Nanobody substitutions against a PIN domain-containing protein

The target, a PIN domain-containing protein from Betaproteobacteria: MNSVLLDTSFLISFSDPARAHHTVAVQYYRECVQRQVPMYLSTIVISEFQVKQAINDLPLRNFVVLPFNVDHAMRCGLLIRDLARDPSDDRVRVKDDFKLMAQCDCEGIGHVISEDASTLAKYLDRSRESGAVSAKVVLLRNGFDSTWFENGQTRLVP

The starting nanobody, numbered sequentially along its chain: QVQLQESGGGLVQAGGSLKLSCTASGLTSGDYILGWFRQIARKKREFVASINTDIGVKNYLDSVKGRFIISRDDAKNTLYLQMNSLKPEDTAVYYCAAGNWDSNVYDSDGMDYWGQGTQVTVSS

Co-folded model of the target and the binder:
Amino acid sequence: MNSVLLDTSFLISFSDPARAHHTVAVQYYRECVQRQVPMYLSTIVISEFQVKQAINDLPLRNFVVLPFNVDHAMRCGLLIRDLARDPSDDRVRVKDDFKLMAQCDCEGIGHVISEDASTLAKYLDRSRESGAVSAKVVLLRNGFDSTWFENGQTRLVP
Amino acid sequence: QVQLQESGGGLVQAGGSLKLSCTASGLTSGDYILGWFRQIARKKREFVASINTDIGVKNYLDSVKGRFIISRDDAKNTLYLQMNSLKPEDTAVYYCAAGNWDSNVYDSDGMDYWGQGTQVTVSS
Repeated sequence: MNSVLLDTSFLISFSDPARAHHTVAVQYYRECVQRQVPMYLSTIVISEFQVKQAINDLPLRNFVVLPFNVDHAMRCGLLIRDLARDPSDDRVRVKDDFKLMAQCDCEGIGHVISEDASTLAKYLDRSRESGAVSAKVVLLRNGFDSTWFENGQTRLVP
Repeated sequence: QVQLQESGGGLVQAGGSLKLSCTASGLTSGDYILGWFRQIARKKREFVASINTDIGVKNYLDSVKGRFIISRDDAKNTLYLQMNSLKPEDTAVYYCAAGNWDSNVYDSDGMDYWGQGTQVTVSS
């Protein structure tokens, strides 16, 4: 795991000690800090989180704020055009998921940590199968898995 | 031995402000949630605000969001609660509390250590 994007469901689990997956969210946060894995926080996610809780309640200095820019918007448009939305999925949710997917693609972010995987994970899997976006989803509901950080030294230096 | 001591309570008019302090001693190495609770009459202590000492996440009771600000001075081992725009319904004994970082802080039963309490009275 070289870098991660944190979605809104992760931030809710991370910030609320009463959430079922709070402990797992904190474990991933601590491991990212210790291993110096960049944790990206999209301005889209910030706007969603701010509805329920002030983003300044979080340790913002440990995150890399990622503005949604023109390159992200252009990539998002191509993903929407090229990936079919299932008619049963919430249209608003899918549009926001595609924005995060576009940010991962443009910025070379390899993983998304999420509690809520049903649409985001589905569309990331389809995107990887078609060769568009390569990011993988790490799910809080599966518990803390340290093997995400054990990428090793298997690659030769170029 | 863990000891928590509150100060800064008093009488204030509605719309006024107070700043509560809690000095903490005897907390061993580890991650704690430090928090403020309040008790009106004989009711169960109600969660007001918390801060996690390791990760820095803050949480607030809905009715105090935007009016109360929790903060911590690590060098002094002191927890603060800045209370602004006070209302008569904020009248209570305010307690400082500490518990394990993964405690259910929204339930007073989840906290391990308590201060003596400080009275806050908001007059109309």

All structures and outcomes here are computed, and none is measured.

1. In the starting design, our first template, Asp31 (CDR1) and Asp54 (CDR2) form salt bridges with target Arg30, while Ile55 rests against target Phe14, Val26 and Tyr29. Is predicted binding enhanced by p.Asp31Leu + p.Asp54Tyr + p.Ile55Met? No, it is greatly diminished. The variant has no reliable placement on the target. Removing both acidic partners of Arg30 may be costly, but no substitution can be blamed individually.

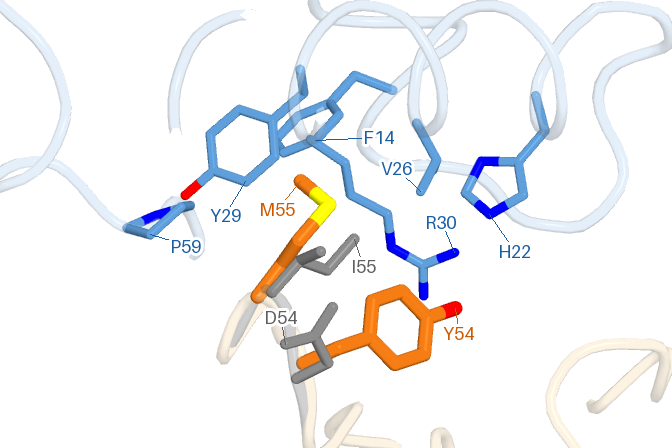
p.Ile55Met and p.Asp54Tyr laid onto the earlier pose near target Phe14, Val26, Tyr29 and Arg30, with old side chains gray, new ones orange and target residues blue. Here and below, any dashes link polar atoms that lie close in one sampled model; the discussion ignores those that don't recur across predictions.

2. Near Ile55 and its hydrophobic patch, binder Lys58 lies against target Asp57 and hydrogen-bonds through backbone to Asp57 and Gln53. Is p.Ile55Met + p.Lys58Gly predicted to bind more tightly than the template? No, far less tightly. Again no trustworthy complex emerges. Methionine may fit the patch poorly, or flexible glycine may loosen the backbone pairing.

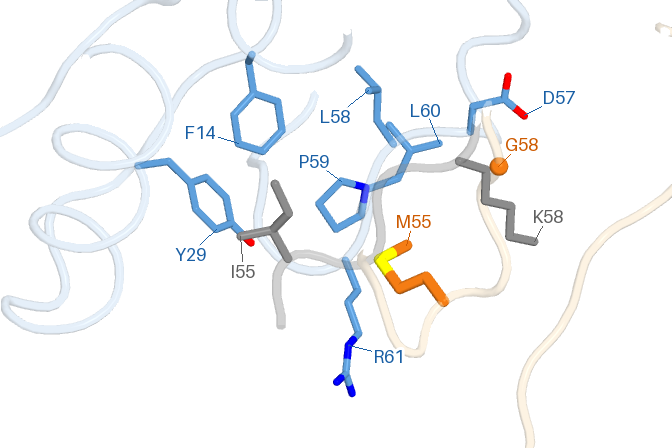
p.Ile55Met and p.Lys58Gly laid onto the earlier pose near target Phe14, Tyr29 and Asp57.

3. In CDR3, Asn100 has no lasting contact with the target, and Val105 sits against target Pro17. Does p.Asn100Arg + p.Val105Pro bring about stronger predicted binding? Yes, stronger binding is expected. Pro105 keeps the Pro17 contact, and Arg100 adds none. Proline may stiffen the loop in a useful shape, though its effect cannot be separated from the arginine's. This variant becomes the template.

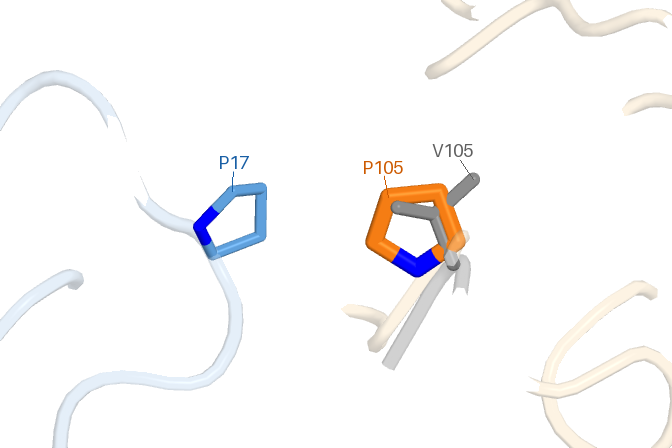
p.Val105Pro beside target Pro17.

4. Gly99, early in CDR3, makes no consistent target contact. Is p.Gly99Val a predicted upgrade over the template? Yes, it is an upgrade. Val99 makes none either, and the binder loses two contacts, Asp31 with target Arg30 and Tyr106 with target Pro17. The contacts therefore do not explain the gain; valine perhaps restrains the loop. It joins the template.

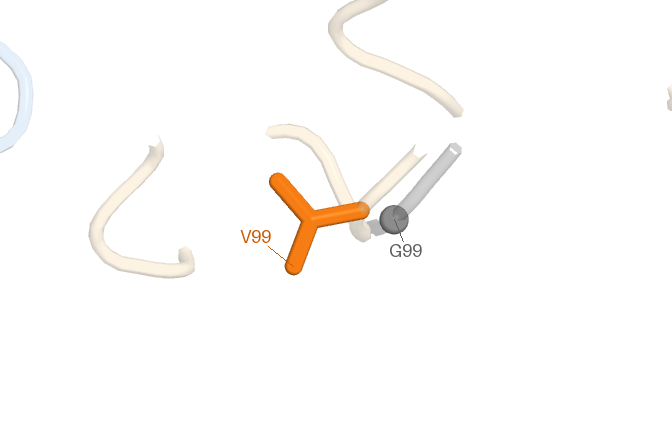
p.Gly99Val, with no target residue close enough to draw.

5. Binder Asp54 still pairs with target Arg30, while Gly110 and Met111 in CDR3 have no steady partners on the target. Assume p.Asp54Glu + p.Gly110Asn + p.Met111Ile were introduced. Is binding predicted to drop? No, it is predicted to rise. Glu54 keeps the salt bridge and also lies against Arg30, plausibly thanks to its extra methylene. Asn110 and Ile111 add no contacts but may contribute indirectly, and framework Lys65 loses its hydrogen bond to the backbone of target Lys52. All three substitutions enter the template.

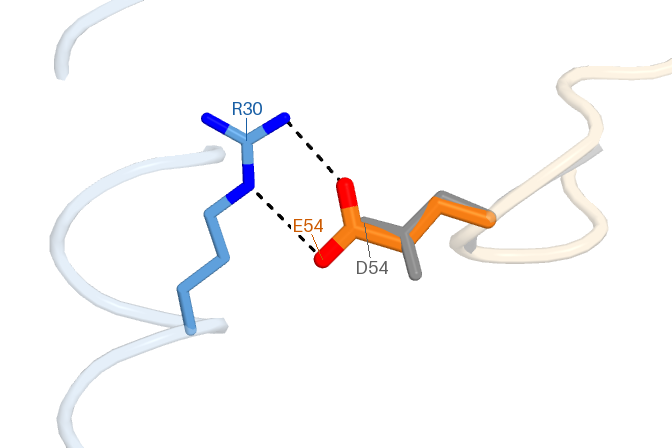
p.Asp54Glu beside target Arg30.

6. Asp102 in CDR3 only grazes target Thr23. Is predicted binding enhanced by p.Asp102Leu? No, it is sharply diminished. Leucine grazes Thr23 too, and the binder even regains the Lys65 hydrogen bond and the Tyr106 contact with target Pro17. The contacts offer no explanation, but the aspartate may support the loop's shape or supply a useful charge. The template stays.

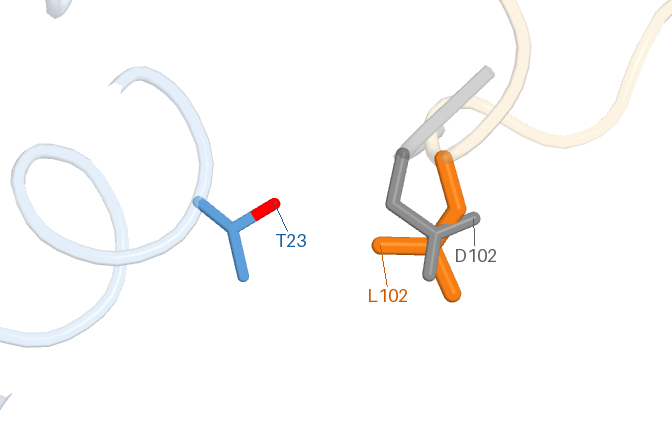
p.Asp102Leu beside target Thr23.

7. Binder Lys58 pairs with target Gln53 and Asp57, Trp101 covers target Thr23, Val26 and Arg30, and Tyr106 hydrogen-bonds to target Asp16 while touching Asp16 and Ala18. Is p.Lys58His + p.Trp101Val + p.Tyr106Trp predicted to bind more tightly than the template? No, much less tightly. His58 preserves the lysine's contacts, and Trp106 keeps the hydrogen bond while resting on Pro17 and Ala18. Val101, however, loses its hold on the target helix, making the missing indole ring the likeliest of the three causes.

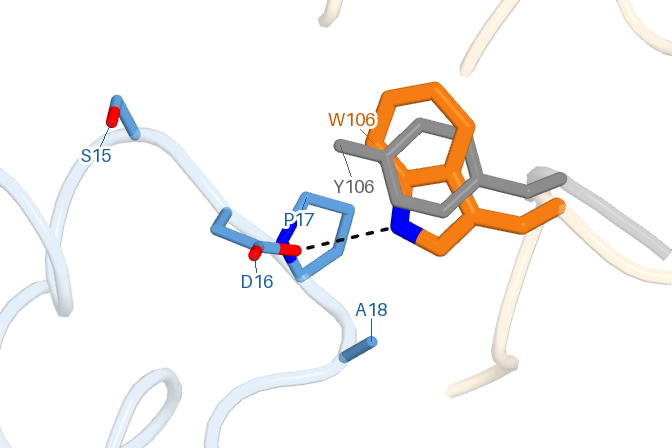
p.Tyr106Trp beside target Asp16, Pro17 and Ala18.

8. Binder Gly56 brushes target Asp57, Asn104 brushes target Ala18, and Tyr106 holds the target loop at Asp16. Does p.Gly56Lys + p.Asn104Ser + p.Tyr106Ile bring about stronger predicted binding? No, it weakens greatly. Lys56 only skims Asp57 and Pro59, Ser104 has no steady contact, and Ile106 touches Pro17 but cannot supply the side-chain hydrogen bond to Asp16. Binder Pro105 also shifts from Pro17 to Ala18, and Trp101 leaves Thr23, suggesting that CDR3 sits differently.

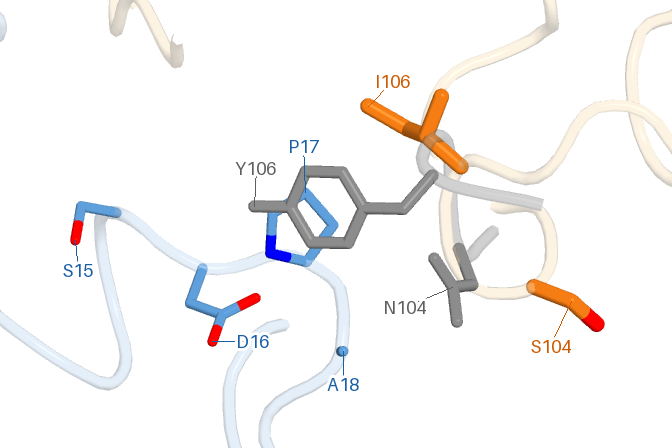
p.Tyr106Ile and p.Asn104Ser near target Asp16, Pro17 and Ala18.

9. Ser103 in CDR3 makes only glancing contact with target Pro17. Is p.Ser103Arg a predicted upgrade? No, it is a sideways move. Arginine touches Pro17 just as lightly, so its extra bulk and charge probably point toward solvent. The template keeps serine.

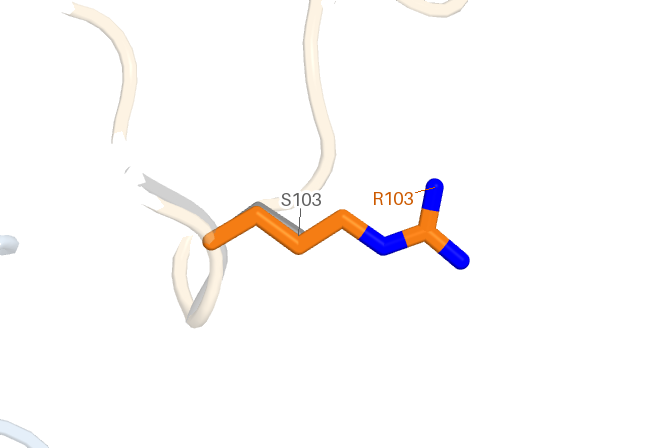
p.Ser103Arg, with no target residue close enough to draw.

10. Thr53 in CDR2 has no stable target contact, whereas Glu54 and Trp101 both lean on target Arg30, the tryptophan also covering Thr23 and Val26. Assume p.Thr53Leu + p.Glu54Asp + p.Trp101Ser were introduced. Is binding predicted to drop? Yes, it is predicted to drop. Leu53 adds no contact, Asp54 keeps only the salt bridge, and Ser101 scarcely reaches Arg30. Binder Ile33 also loses target Pro17. Reduced coverage of the helix is a plausible cause.

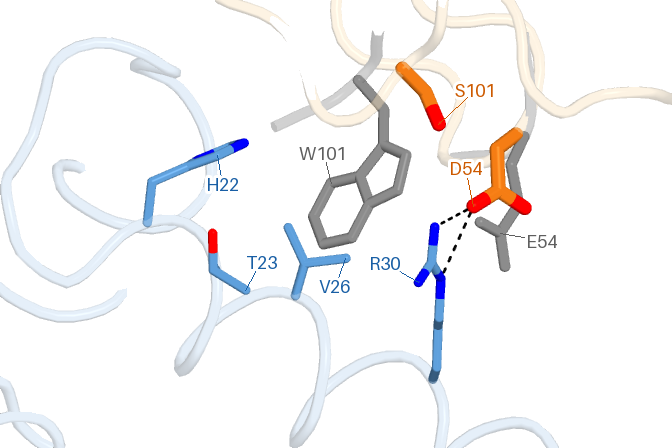
p.Trp101Ser and p.Glu54Asp near target Thr23, Val26 and Arg30.

11. Binder Glu54 offers target Arg30 both an opposite charge and a surface to rest on. Is predicted binding enhanced by p.Glu54Phe? No, it is diminished. The ring lies against Tyr29 and Arg30 but cannot form a salt bridge. Binder Asp31 resumes pairing with Arg30, while Trp101 loses touch with it. Aromatic contact apparently does not make up for the acid, so glutamate stays.

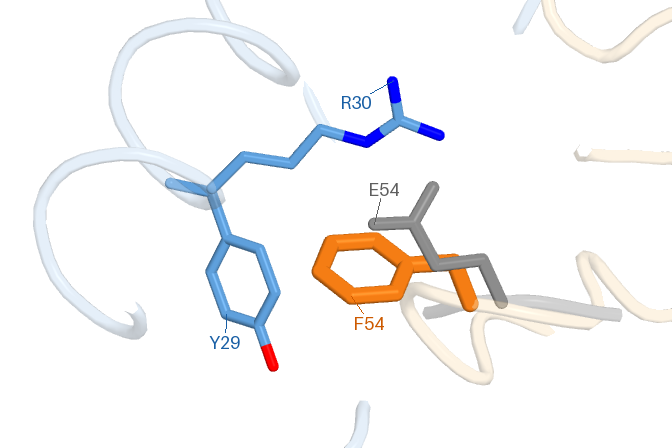
p.Glu54Phe beside target Tyr29 and Arg30.

12. Binder Tyr106 reaches target Asp16 and Ala18 and hydrogen-bonds to the former. Is p.Tyr106Thr predicted to bind more tightly than the template? No, far less tightly. Threonine makes no sustained target contact. It has a hydroxyl too, but seemingly lacks the length to deliver it. This lone substitution shows how much the modelled interface depends on position 106.

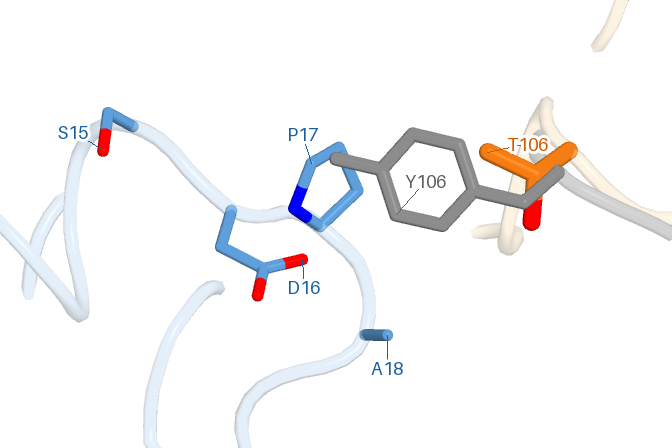
p.Tyr106Thr near target Asp16, Pro17 and Ala18.

13. Binder Lys58 bonds through backbone to target Gln53 and Asp57, and Asp102 lightly touches target Thr23. Does p.Lys58Ile + p.Asp102Gly bring about stronger predicted binding? No, it weakens sharply. Ile58 retains the lysine's contacts, Gly102 has no steady ones, and Tyr106 no longer rests against target Asp16. Variant 6 makes the loss of Asp102 a suspect, although removing a positive charge near Asp57 could also matter.

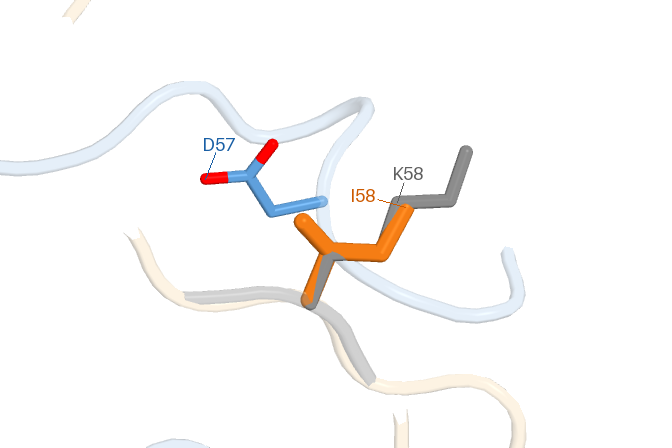
p.Lys58Ile beside target Asp57.

14. Ile55 in CDR2 fits against the hydrophobic patch of target Phe14, Val26 and Tyr29. Is p.Ile55Val a predicted upgrade? No, it is a large downgrade. Valine, one carbon smaller, keeps Phe14 and Tyr29 but no longer reaches Val26. The patch appears to demand a close fit, which would also be consistent with the two Met55 variants.

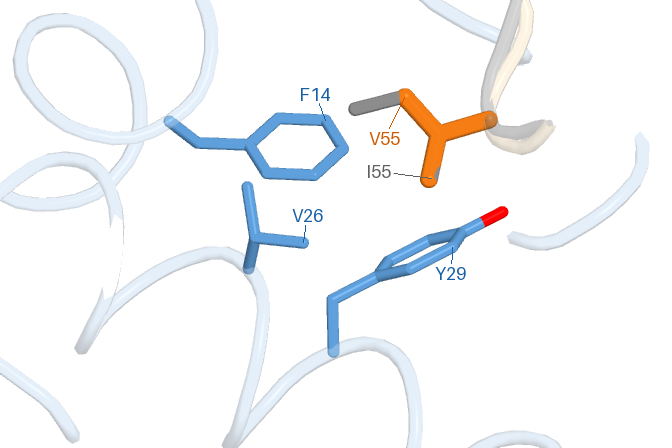
p.Ile55Val beside target Phe14, Val26 and Tyr29.

15. In CDR2, Glu54 engages target Arg30, Ile55 fills the patch, and Gly56 skims target Asp57. Assume p.Glu54Asp + p.Ile55Val + p.Gly56Met were introduced. Is binding predicted to drop? Yes, it is predicted to drop. Asp54 keeps the salt bridge without the additional packing, Val55 again misses Val26, and Met56 hardly touches Asp57. The loss is smaller than with valine alone, which these contacts do not explain.

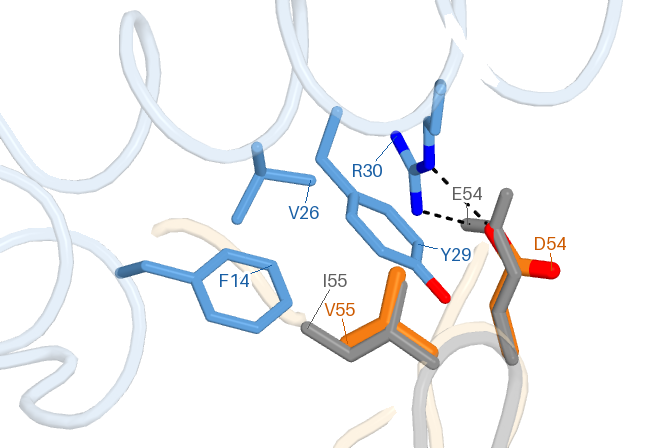
p.Ile55Val and p.Glu54Asp near target Phe14, Val26, Tyr29 and Arg30.

16. Asn59 in CDR2 hydrogen-bonds to target Gln53 and the backbone of target Ser15. Binder Gly30 (CDR1) and Asp102 just brush target Arg30 and Thr23, respectively. Is predicted binding enhanced by p.Gly30His + p.Asn59Glu + p.Asp102Thr? No, it is greatly diminished. No dependable binding arrangement is found. Glutamate lacks asparagine's hydrogen-bond-donating amide, but the other substitutions may share the responsibility.

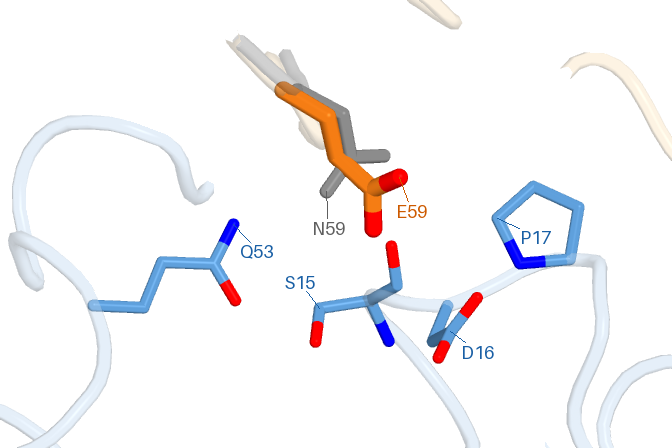
p.Asn59Glu laid onto the earlier pose near target Ser15, Asp16, Pro17 and Gln53.

17. Binder Asn59 bridges target Ser15 and Gln53, while Asp102 sits at the fringe of target Thr23. Is p.Asn59Thr + p.Asp102Thr predicted to bind more tightly than the template? No, far less tightly. Thr59 loses both hydrogen bonds and merely grazes Ser15 and Pro17, and neighbouring Lys58 loses its bond to Gln53. Thr102 still skims Thr23. The broken network probably matters, but replacing Asp102 is costly even alone, so the causes remain entangled.

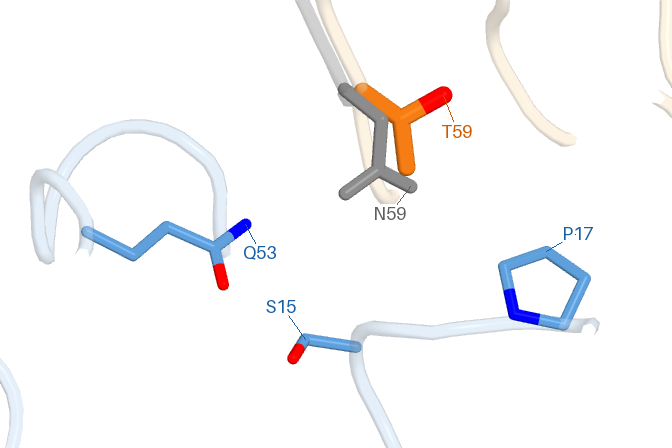
p.Asn59Thr near target Ser15, Pro17 and Gln53.

The best design overall is variant 5, predicted to bind far better than the starting nanobody and with a confidently modelled interface. It carries p.Asp54Glu + p.Gly99Val + p.Asn100Arg + p.Val105Pro + p.Gly110Asn + p.Met111Ile.

Its sequence: QVQLQESGGGLVQAGGSLKLSCTASGLTSGDYILGWFRQIARKKREFVASINTEIGVKNYLDSVKGRFIISRDDAKNTLYLQMNSLKPEDTAVYYCAAVRWDSNPYDSDNIDYWGQGTQVTVSS

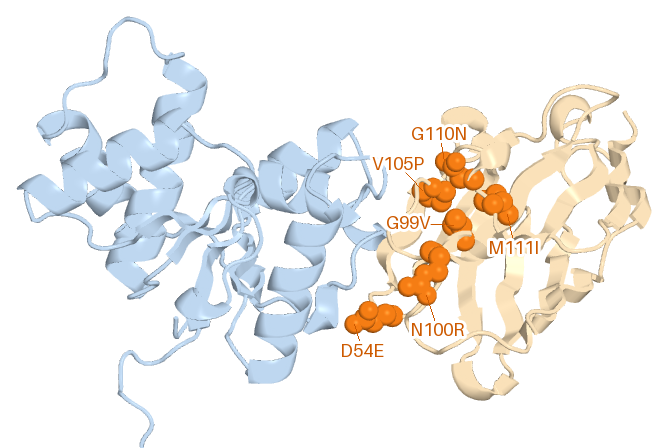
The whole final complex, with the target pale blue, the binder pale orange and side chains that differ from the start as orange spheres.

What does this target want from a binder? On its helical face, the predictions favor isoleucine at binder position 55 for Phe14, Val26 and Tyr29, an acid at 54, preferably glutamate, for Arg30, and a broad tryptophan at 101 across Thr23, Val26 and Arg30. At the target's Asp16–Ala18 loop they favor a long, hydrogen-bonding aromatic, Tyr106, with binder Pro105 and Ile33 against Pro17. They also favor keeping the binder's Asn59 amide and Lys58 backbone pairing, flanked by Val57 and Tyr60, along target Ser15, Gln53 and Asp57. The evidence for positions 58, 59, 101 and 105 comes only from combined substitutions, and 33, 57 and 60 are never varied.

The predictions argue against shrinking binder residues 55 or 106, trading the acid at 54 for a ring, or replacing Asp102, however marginal its contact looks. They also favor Val99, which has no steady target contact, so the shape of CDR3 probably matters alongside the contacts it makes.